The target is BigA, a surface-exposed virulence protein of Salmonella enterica, or possibly one domain of it: MGGHVVLARVNNGGSLILGDDSVVDVNVSYIPTGYYTYNALLMADGEGTSIENKGDITSHGVYSVIRADNGAEVSNSGDIFVYATSSNSSEDRAAITRASGEGSAVHNKAGGDITLISDQTPQGSGGI

The starting minibinder has 63 residues: MIKIVEIPIDNNITIPVIASEVVDVEIERDEERGIIRLKIKVKDENGEIVTVDLFLELPPPPQ

Predicted structure:
């Protein structure tokens, strides 16, 4: 079983839209413990910074999908599916969406769906 | 071993790719549509070559 992860990191007042034709498909058997600086698949950091996802994101093994820090904003109008599994436990305690710091926001807009699926393990769990 | 390769799109926008190896990165800019297409070839944990395709939109700067 192999995997790959593609992320988007925007900071310092940048703006990025993942267009509706974008497909992010994450499937990893484990995530190395040394890359905490990417705390989410879509990471916006800083005042004036924004990310909008209009595409489809499916994740096995990466739990934290959307994070806005330090006055940034992330919006979703696409479909996000996260498969929670205990076999990839390094991400078990991350929320799928998180806003941290004054002025930060995460919006799930019209048309956006976020689905968390506990599959393939009786003890997998998580939170949106 | 899994590696992280950061693809700079703009001063403030980076696409990190996590894979056993990043074999090739192609960036195609469609200025008429305002789209950047990233085609990324990676080697997964099993040594298999996988292509990752992204369609990114950069809003025009307010300048």
């Amino acid at each position: 079983m192999g995997g790959h992860v593609v992320l988007a990191r925007v900071n310092n007042g940048g703006s990025l839209i993942l267009g509706d034709d974008s497909v992010v498909d994450v499937n990893v058997s484990y995530i190395p413990t040394g890359y905490y600086t990417y705390n989410a698949l879509l990471m916006a950091d800083g005042e004036g910074t924004s990310i909008e996802n209009k595409g489809d994101i499916t994740s096995h093994g990466v739990y934290s999908v959307i994070r806005a820090d330090n006055g940034a904003e992330v919006s979703n109008s696409g479909d996000i599916f996260v498969y929670a599994t205990s076999s990839n436990s390094s991400e078990d305690r991350a929320a799928i969406t998180r806003a941290s710091g004054e002025g930060s926001a995460v919006h799930n807009k019209a048309g956006g769906d976020i689905t968390l699926i506990s599959d393939q393990t009786p003890q997998g769990s998580g939170g949106i | 071993m899994i590696k992280i390769v950061e693809i700079p799109i703009d001063n403030n926008i980076t696409i990190p790719v996590i894979a056993s190896e990043v074999v090739d990165v192609e960036i195609e800019r469609d200025e008429e549509r305002g789209i950047i297409r990233l085609k990324i070839k990676v080697k997964d944990e099993n040594g298999e070559i996988v292509t990752v395709d992204l369609f990114l939109e950069l809003p025009p700067p307010p300048q």

The site lies along the target's exposed strand edges. The binder's second strand pairs with target Val5 to Arg9, and its fifth runs beside target Ile17 to Ser22. Every structure and binding effect here is computed, not measured. Each design mutates the template, our best binder so far.

Can you tell me whether Ile18 to Lys with Leu58 to Tyr damages the interface? Yes, predicted binding suffers greatly, and no reliable complex emerges. Ile18 rests against target Val5, Leu7 and Tyr35, while Leu58 only grazes the target. A charge on that hydrophobic patch may be the trouble, though the two mutations are not separated.

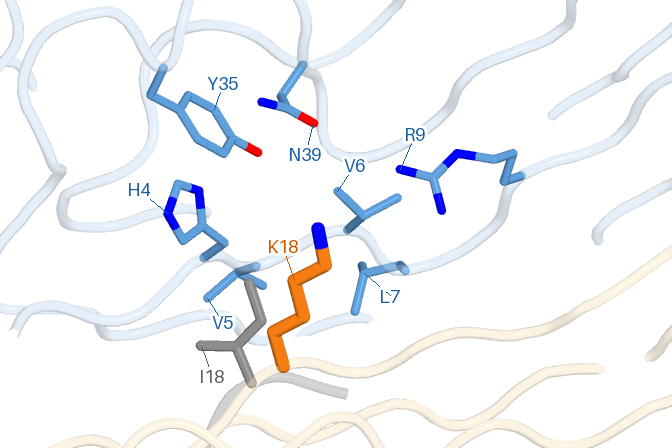
Ile18 to Lys near target Val5, Leu7 and Tyr35, with the old side chain gray, the new orange and target residues blue. Throughout, dashed lines are the polar contacts of just the one model drawn; the text goes by what most predictions agree on, which may be fewer bonds.

Imagine Glu6 to Leu, Val17 to Tyr, Asn46 to Thr and Phe55 to Arg together. How would affinity compare? It is predicted to be lower, with the placement uncertain. Leucine cannot make Glu6's hydrogen bond to target Tyr38, and tyrosine may crowd Val17's spot against target Val6, but any of the four could contribute.

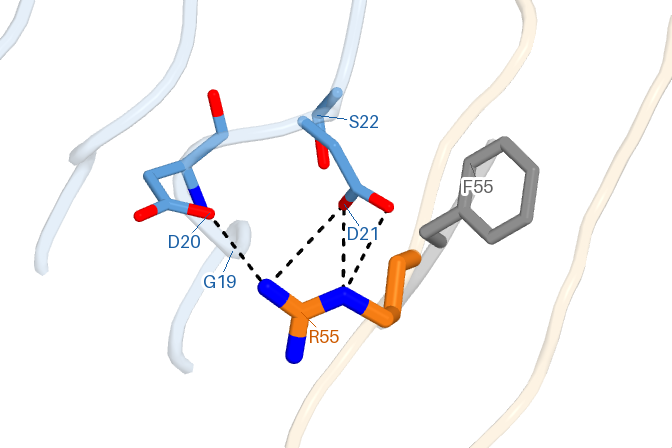
Phe55 to Arg beside target Gly19 to Ser22.

Assume Ile15 to Met is introduced. Is binding predicted to drop? No, it stays about level. Methionine keeps the contact with target Ala8 and also reaches Leu7, suggesting room for a flexible hydrophobic chain. The template is unchanged.

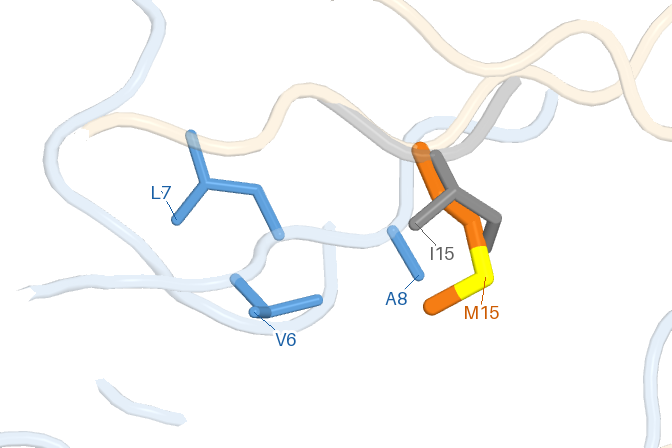
Ile15 to Met with target Val6, Leu7 and Ala8.

Is binding preserved, improved or reduced following Ser20 to Asp and Val52 to Ile? Improved, by prediction. Ser20 has no lasting contact, whereas Asp20 makes a backbone hydrogen bond with target Gly3, perhaps extending the strand pairing. Ile52 still sits against target Val6, with one more carbon to bury. Either could help, despite lost contacts with target Tyr38, and both enter the template.

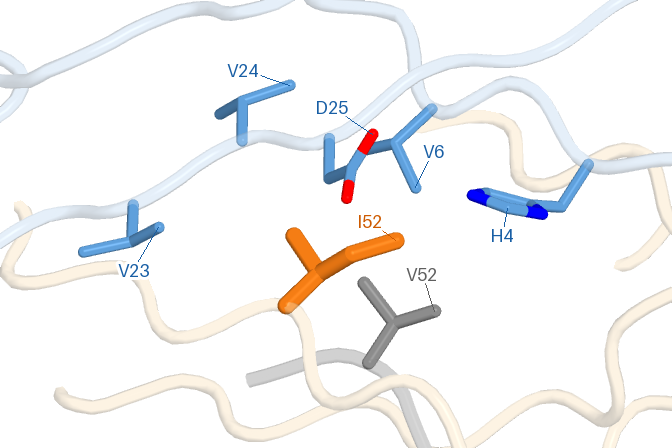
Val52 to Ile among target His4, Val6 and Val24.

Does combining Ile4 to Val, Ile15 to Lys, Val17 to Ala and Val50 to Pro leave affinity intact? No, predicted affinity falls sharply, with no dependable binding mode. The original residues cover target Tyr35, Ala8, Val6 and His4, respectively. Smaller side chains, a buried charge and a proline within a strand are all plausible costs.

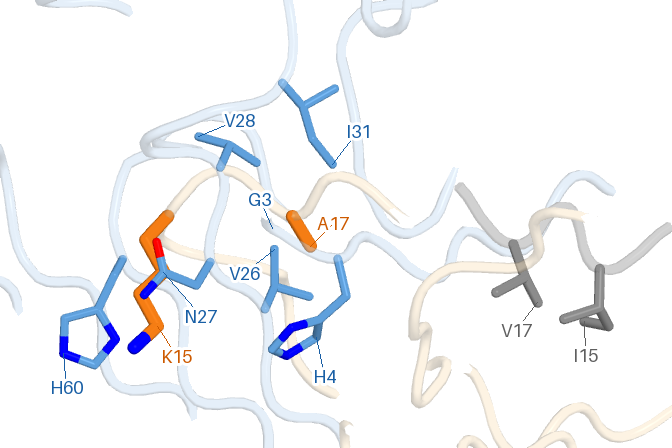
Ile15 to Lys and Val17 to Ala, laid onto the earlier design's pose, with target Gly3, His4 and Val26 to Val28.

Would Glu45 to Phe with Leu56 to Trp harm the interface? Yes, binding likely suffers badly, and the complex cannot be placed with confidence. Glu45 merely brushes target Gly2, but Leu56 nestles against target Leu16 and Leu18. Tryptophan may be too large there, although neither mutation is tried alone.

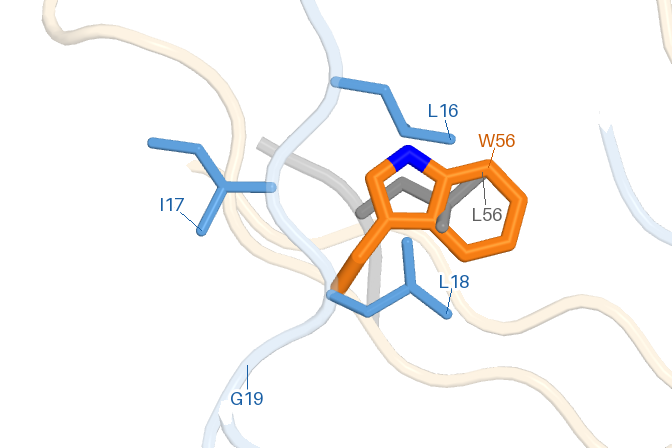
Leu56 to Trp beside target Leu16 to Gly19.

Picture the template with only Phe55 to Ala. How would its affinity compare? It is predicted to be roughly unchanged. Alanine loses the ring's contact with target Asp21 but keeps the backbone hydrogen bonds to target Gly19 and Ser22. Binder Arg37 gains a salt bridge to that aspartate, which may compensate. Phe55 stays in the template.

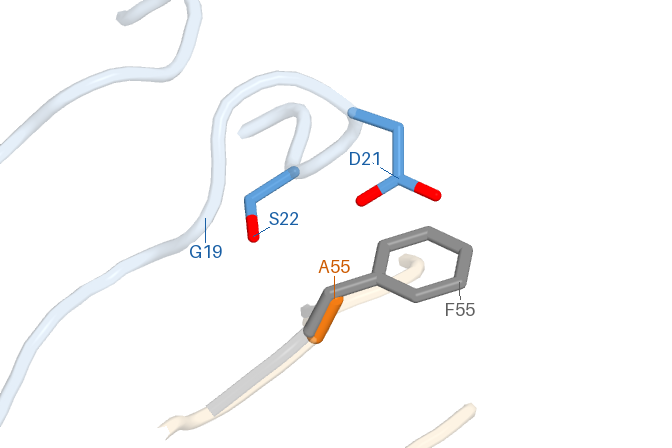
Phe55 to Ala with target Gly19, Asp21 and Ser22.

Suppose we introduce Ile2 to Glu, Ile4 to Met, Asn12 to Arg and Asp20 to Thr. Is binding predicted to drop? Yes, steeply, leaving no trustworthy structure. In the template, Ile2 covers target Pro32 and Tyr35, Ile4 shares that tyrosine, and Asn12 and Asp20 bond to target Asn11 and Gly3. Glutamate may suit the nonpolar patch poorly, but no single cause is established.

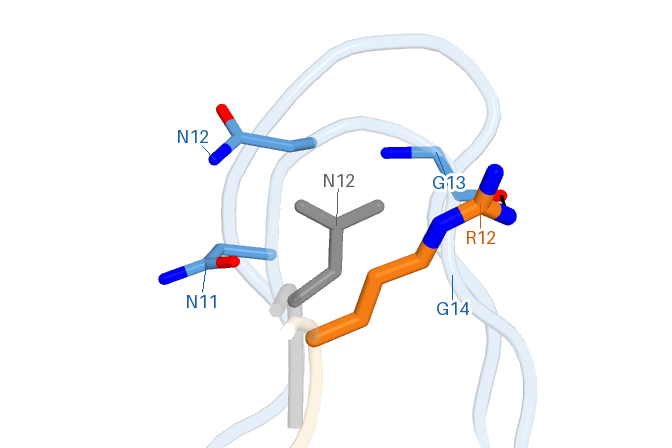
Asn12 to Arg beside target Asn11 to Gly14.

Do Thr14 to Gln, Ile15 to Phe, Asp20 to Met and Val42 to Asp preserve, improve or reduce binding? They greatly reduce it in the prediction, and the docking becomes unreliable. A rigid ring may not fit against target Ala8 where methionine does. Aspartate also puts a charge where Val42 meets target His4, so there are several suspects.

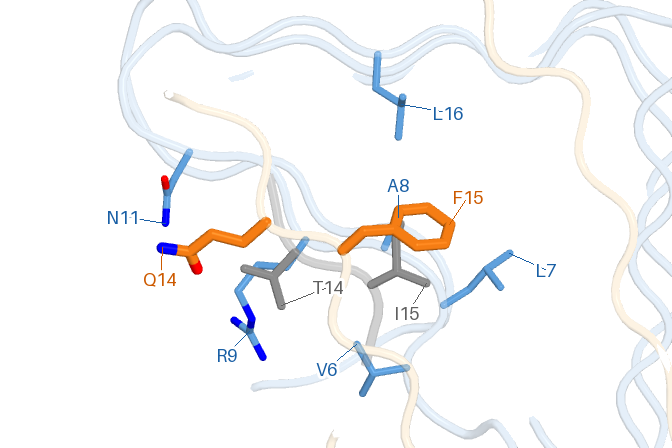
Ile15 to Phe and Thr14 to Gln along target Val6 to Arg9.

Is affinity left intact by Ile13 to Val, Thr14 to Ile, Asp53 to Glu and Leu58 to Val? It actually increases, by prediction. Val13 still meets target Val10 and Leu16, Ile14 and Glu53 retain backbone bonds to target Arg9 and Val23, and Val58 remains peripheral. Nearby, binder Ile15 and Leu54 pick up target Leu7 and Ser22. These small shifts do not clearly explain the gain. All four mutations join the template.

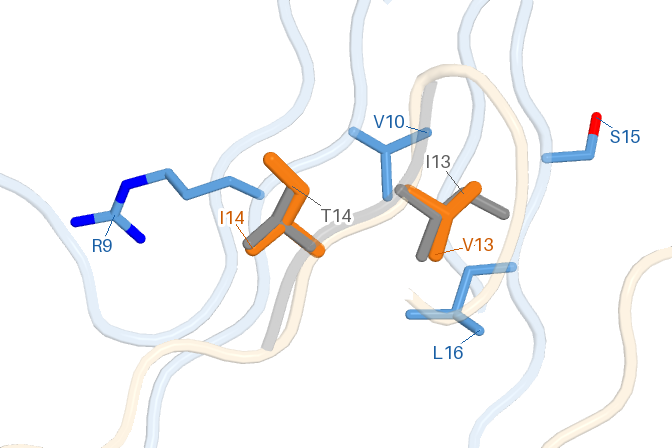
Ile13 to Val and Thr14 to Ile with target Arg9, Val10 and Leu16.

Can you say whether Ile40 to Met, Leu54 to Ile, Phe55 to Asn and Pro59 to Gly damage the interface? Yes, predicted binding is far weaker, with no convincing complex. Ile40 touches target Val6, the next two lie by target Ser22, and Pro59 leans on target Ser15 and Ile17. Glycine could loosen that end, though the blame cannot be divided.

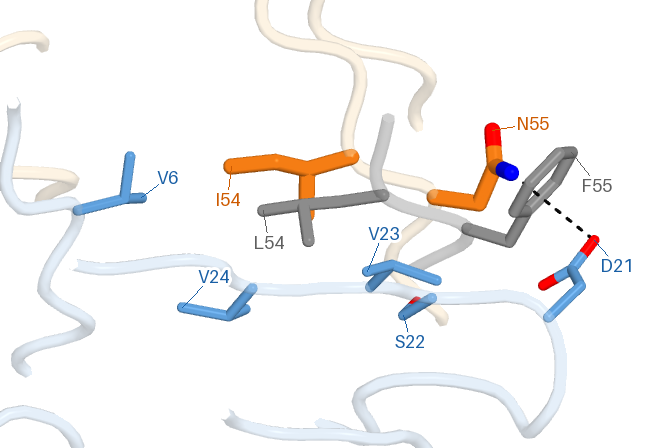
Phe55 to Asn and Leu54 to Ile near target Asp21 to Val24.

Imagine a design differing only by Pro16 to Ile. How would it compare? Its predicted affinity is higher. Isoleucine keeps the backbone bond and side-chain contact with target Leu7, while losing target Arg9 and Tyr36. Binder Ile14 now lies against that arginine. Contacts alone do not explain the improvement, but isoleucine favors strands and has the backbone NH that proline lacks, so it probably steadies the pairing. This becomes the template.

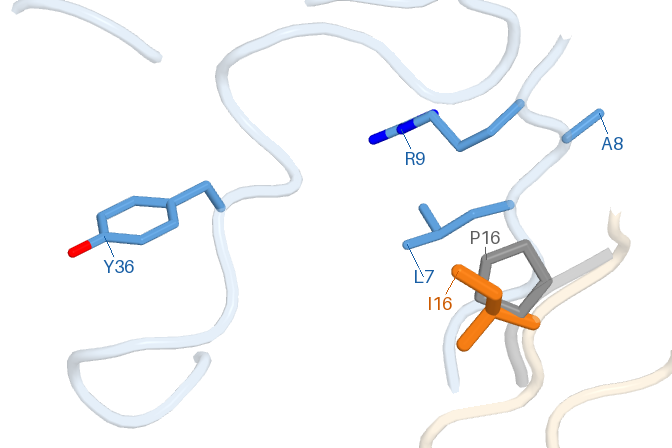
Pro16 to Ile with target Leu7 to Arg9 and Tyr36.

Assume Ile18 to Asn. Is binding predicted to fall? Yes, it drops. The backbone bond to target Val5 survives, but the packing against target Met1 and Tyr35 disappears, and binder Ile2 loses its contacts too. Together with the earlier lysine design, this suggests that position 18 needs a hydrophobic side chain.

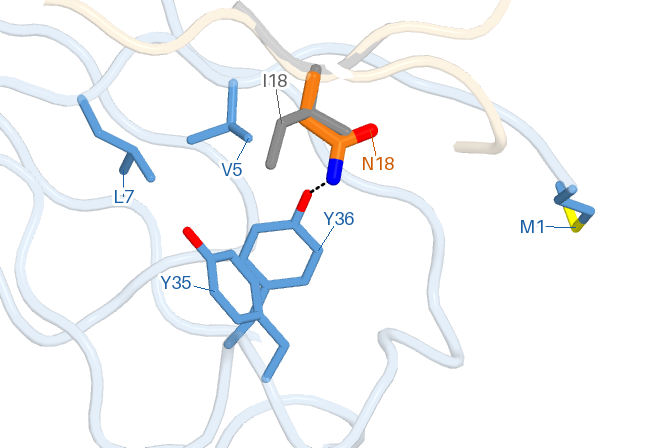
Ile18 to Asn among target Met1, Val5 and Tyr35.

Is binding preserved, improved or reduced after Ile14 to Tyr, Asp20 to Lys, Leu54 to Trp and Val58 to Lys? Much reduced, the prediction says. Tyr14 loses the packing on target Arg9, Lys20 forfeits the hydrogen bonds to target Met1 through Gly3, and Lys58 holds no contact. Trp54 touches more than leucine does, including target Val6, Leu7, Leu18 and Val24, but may be wedging the strands apart. No one mutation is isolated.

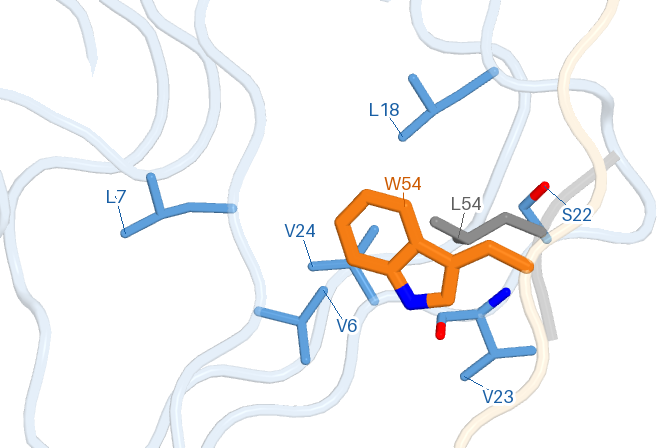
Leu54 to Trp among target Val6, Leu7, Leu18 and Val24.

Does Leu54 to Ala leave affinity intact? Yes, it is predicted to hold. Leucine only skims target Leu18 and Ser22 to Val24, so there seems little to lose. Alanine still grazes that serine, and binder Ile52 now reaches the valine. The template keeps Leu54.

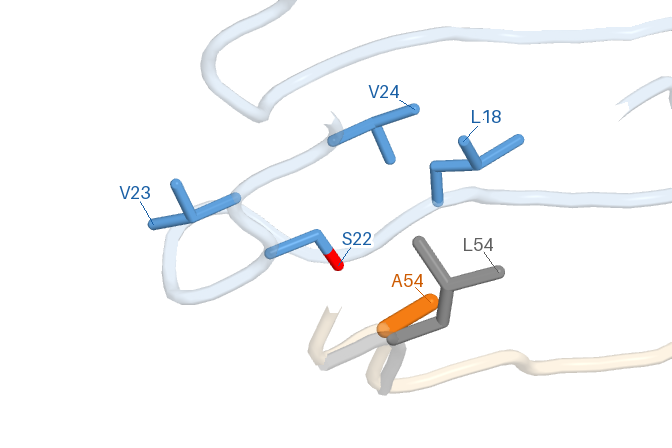
Leu54 to Ala near target Leu18 and Ser22 to Val24.

Would Asp20 to Thr with Glu53 to Arg hurt the interface? No, binding likely holds. Thr20 gives up the bonds to target Met1 and Gly2, but keeps those to Gly3 and lies against Gly2 and Tyr30. Arg53 retains the backbone bond to target Val23 despite the reversed charge. Backbone pairing seems to matter more than charge here, and the template stands.

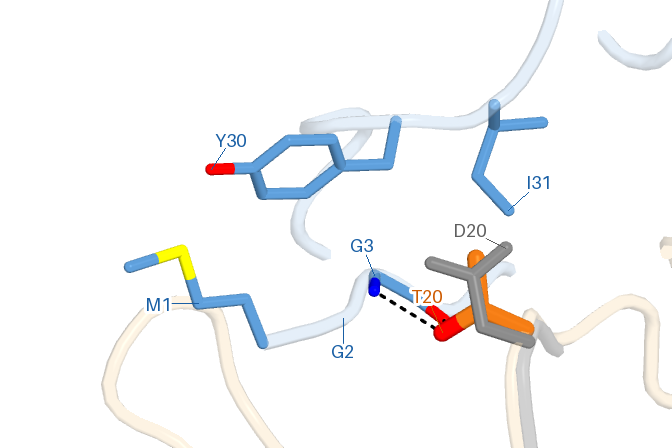
Asp20 to Thr with target Met1 to Gly3 and Tyr30.

The best design, predicted to bind far better than the start and with a confidently modelled interface, carries Ile13 to Val, Thr14 to Ile, Pro16 to Ile, Ser20 to Asp, Val52 to Ile, Asp53 to Glu and Leu58 to Val: MIKIVEIPIDNNVIIIVIADEVVDVEIERDEERGIIRLKIKVKDENGEIVTIELFLEVPPPPQ

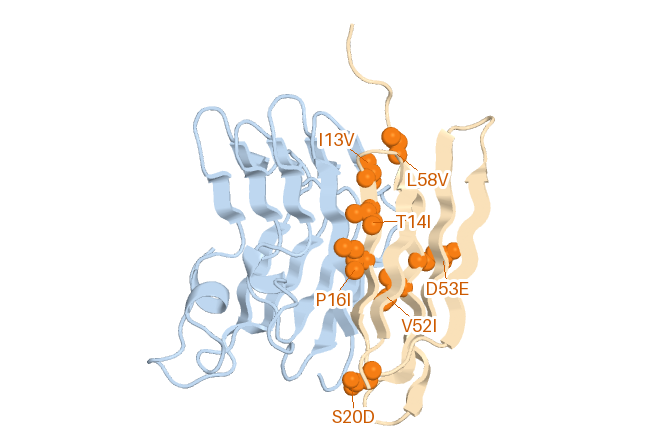
The final complex, with the target pale blue, the binder pale orange and side chains differing from the start as orange spheres.

So what does this target want? The predictions favor pairing along both strand edges: binder positions 12 to 20 with target Asn11 back to Gly3, and 53, 55 and 57 with target Val23, Gly19 and Ile17. They favor isoleucine over proline at 16, a hydrophobic residue at 18, and aspartate or threonine at 20. Medium-sized hydrophobic side chains at binder 13, 15, 52 and 56 cover target Val10, Ala8, Val6 and Leu16, while positions 54 and 55 each tolerate alanine.

The clearest thing to avoid is a polar residue at 18. With less certainty, since these mutations come in groups, the predictions also disfavor charges at the nonpolar contacts and bulky rings at 15, 17, 54 or 56.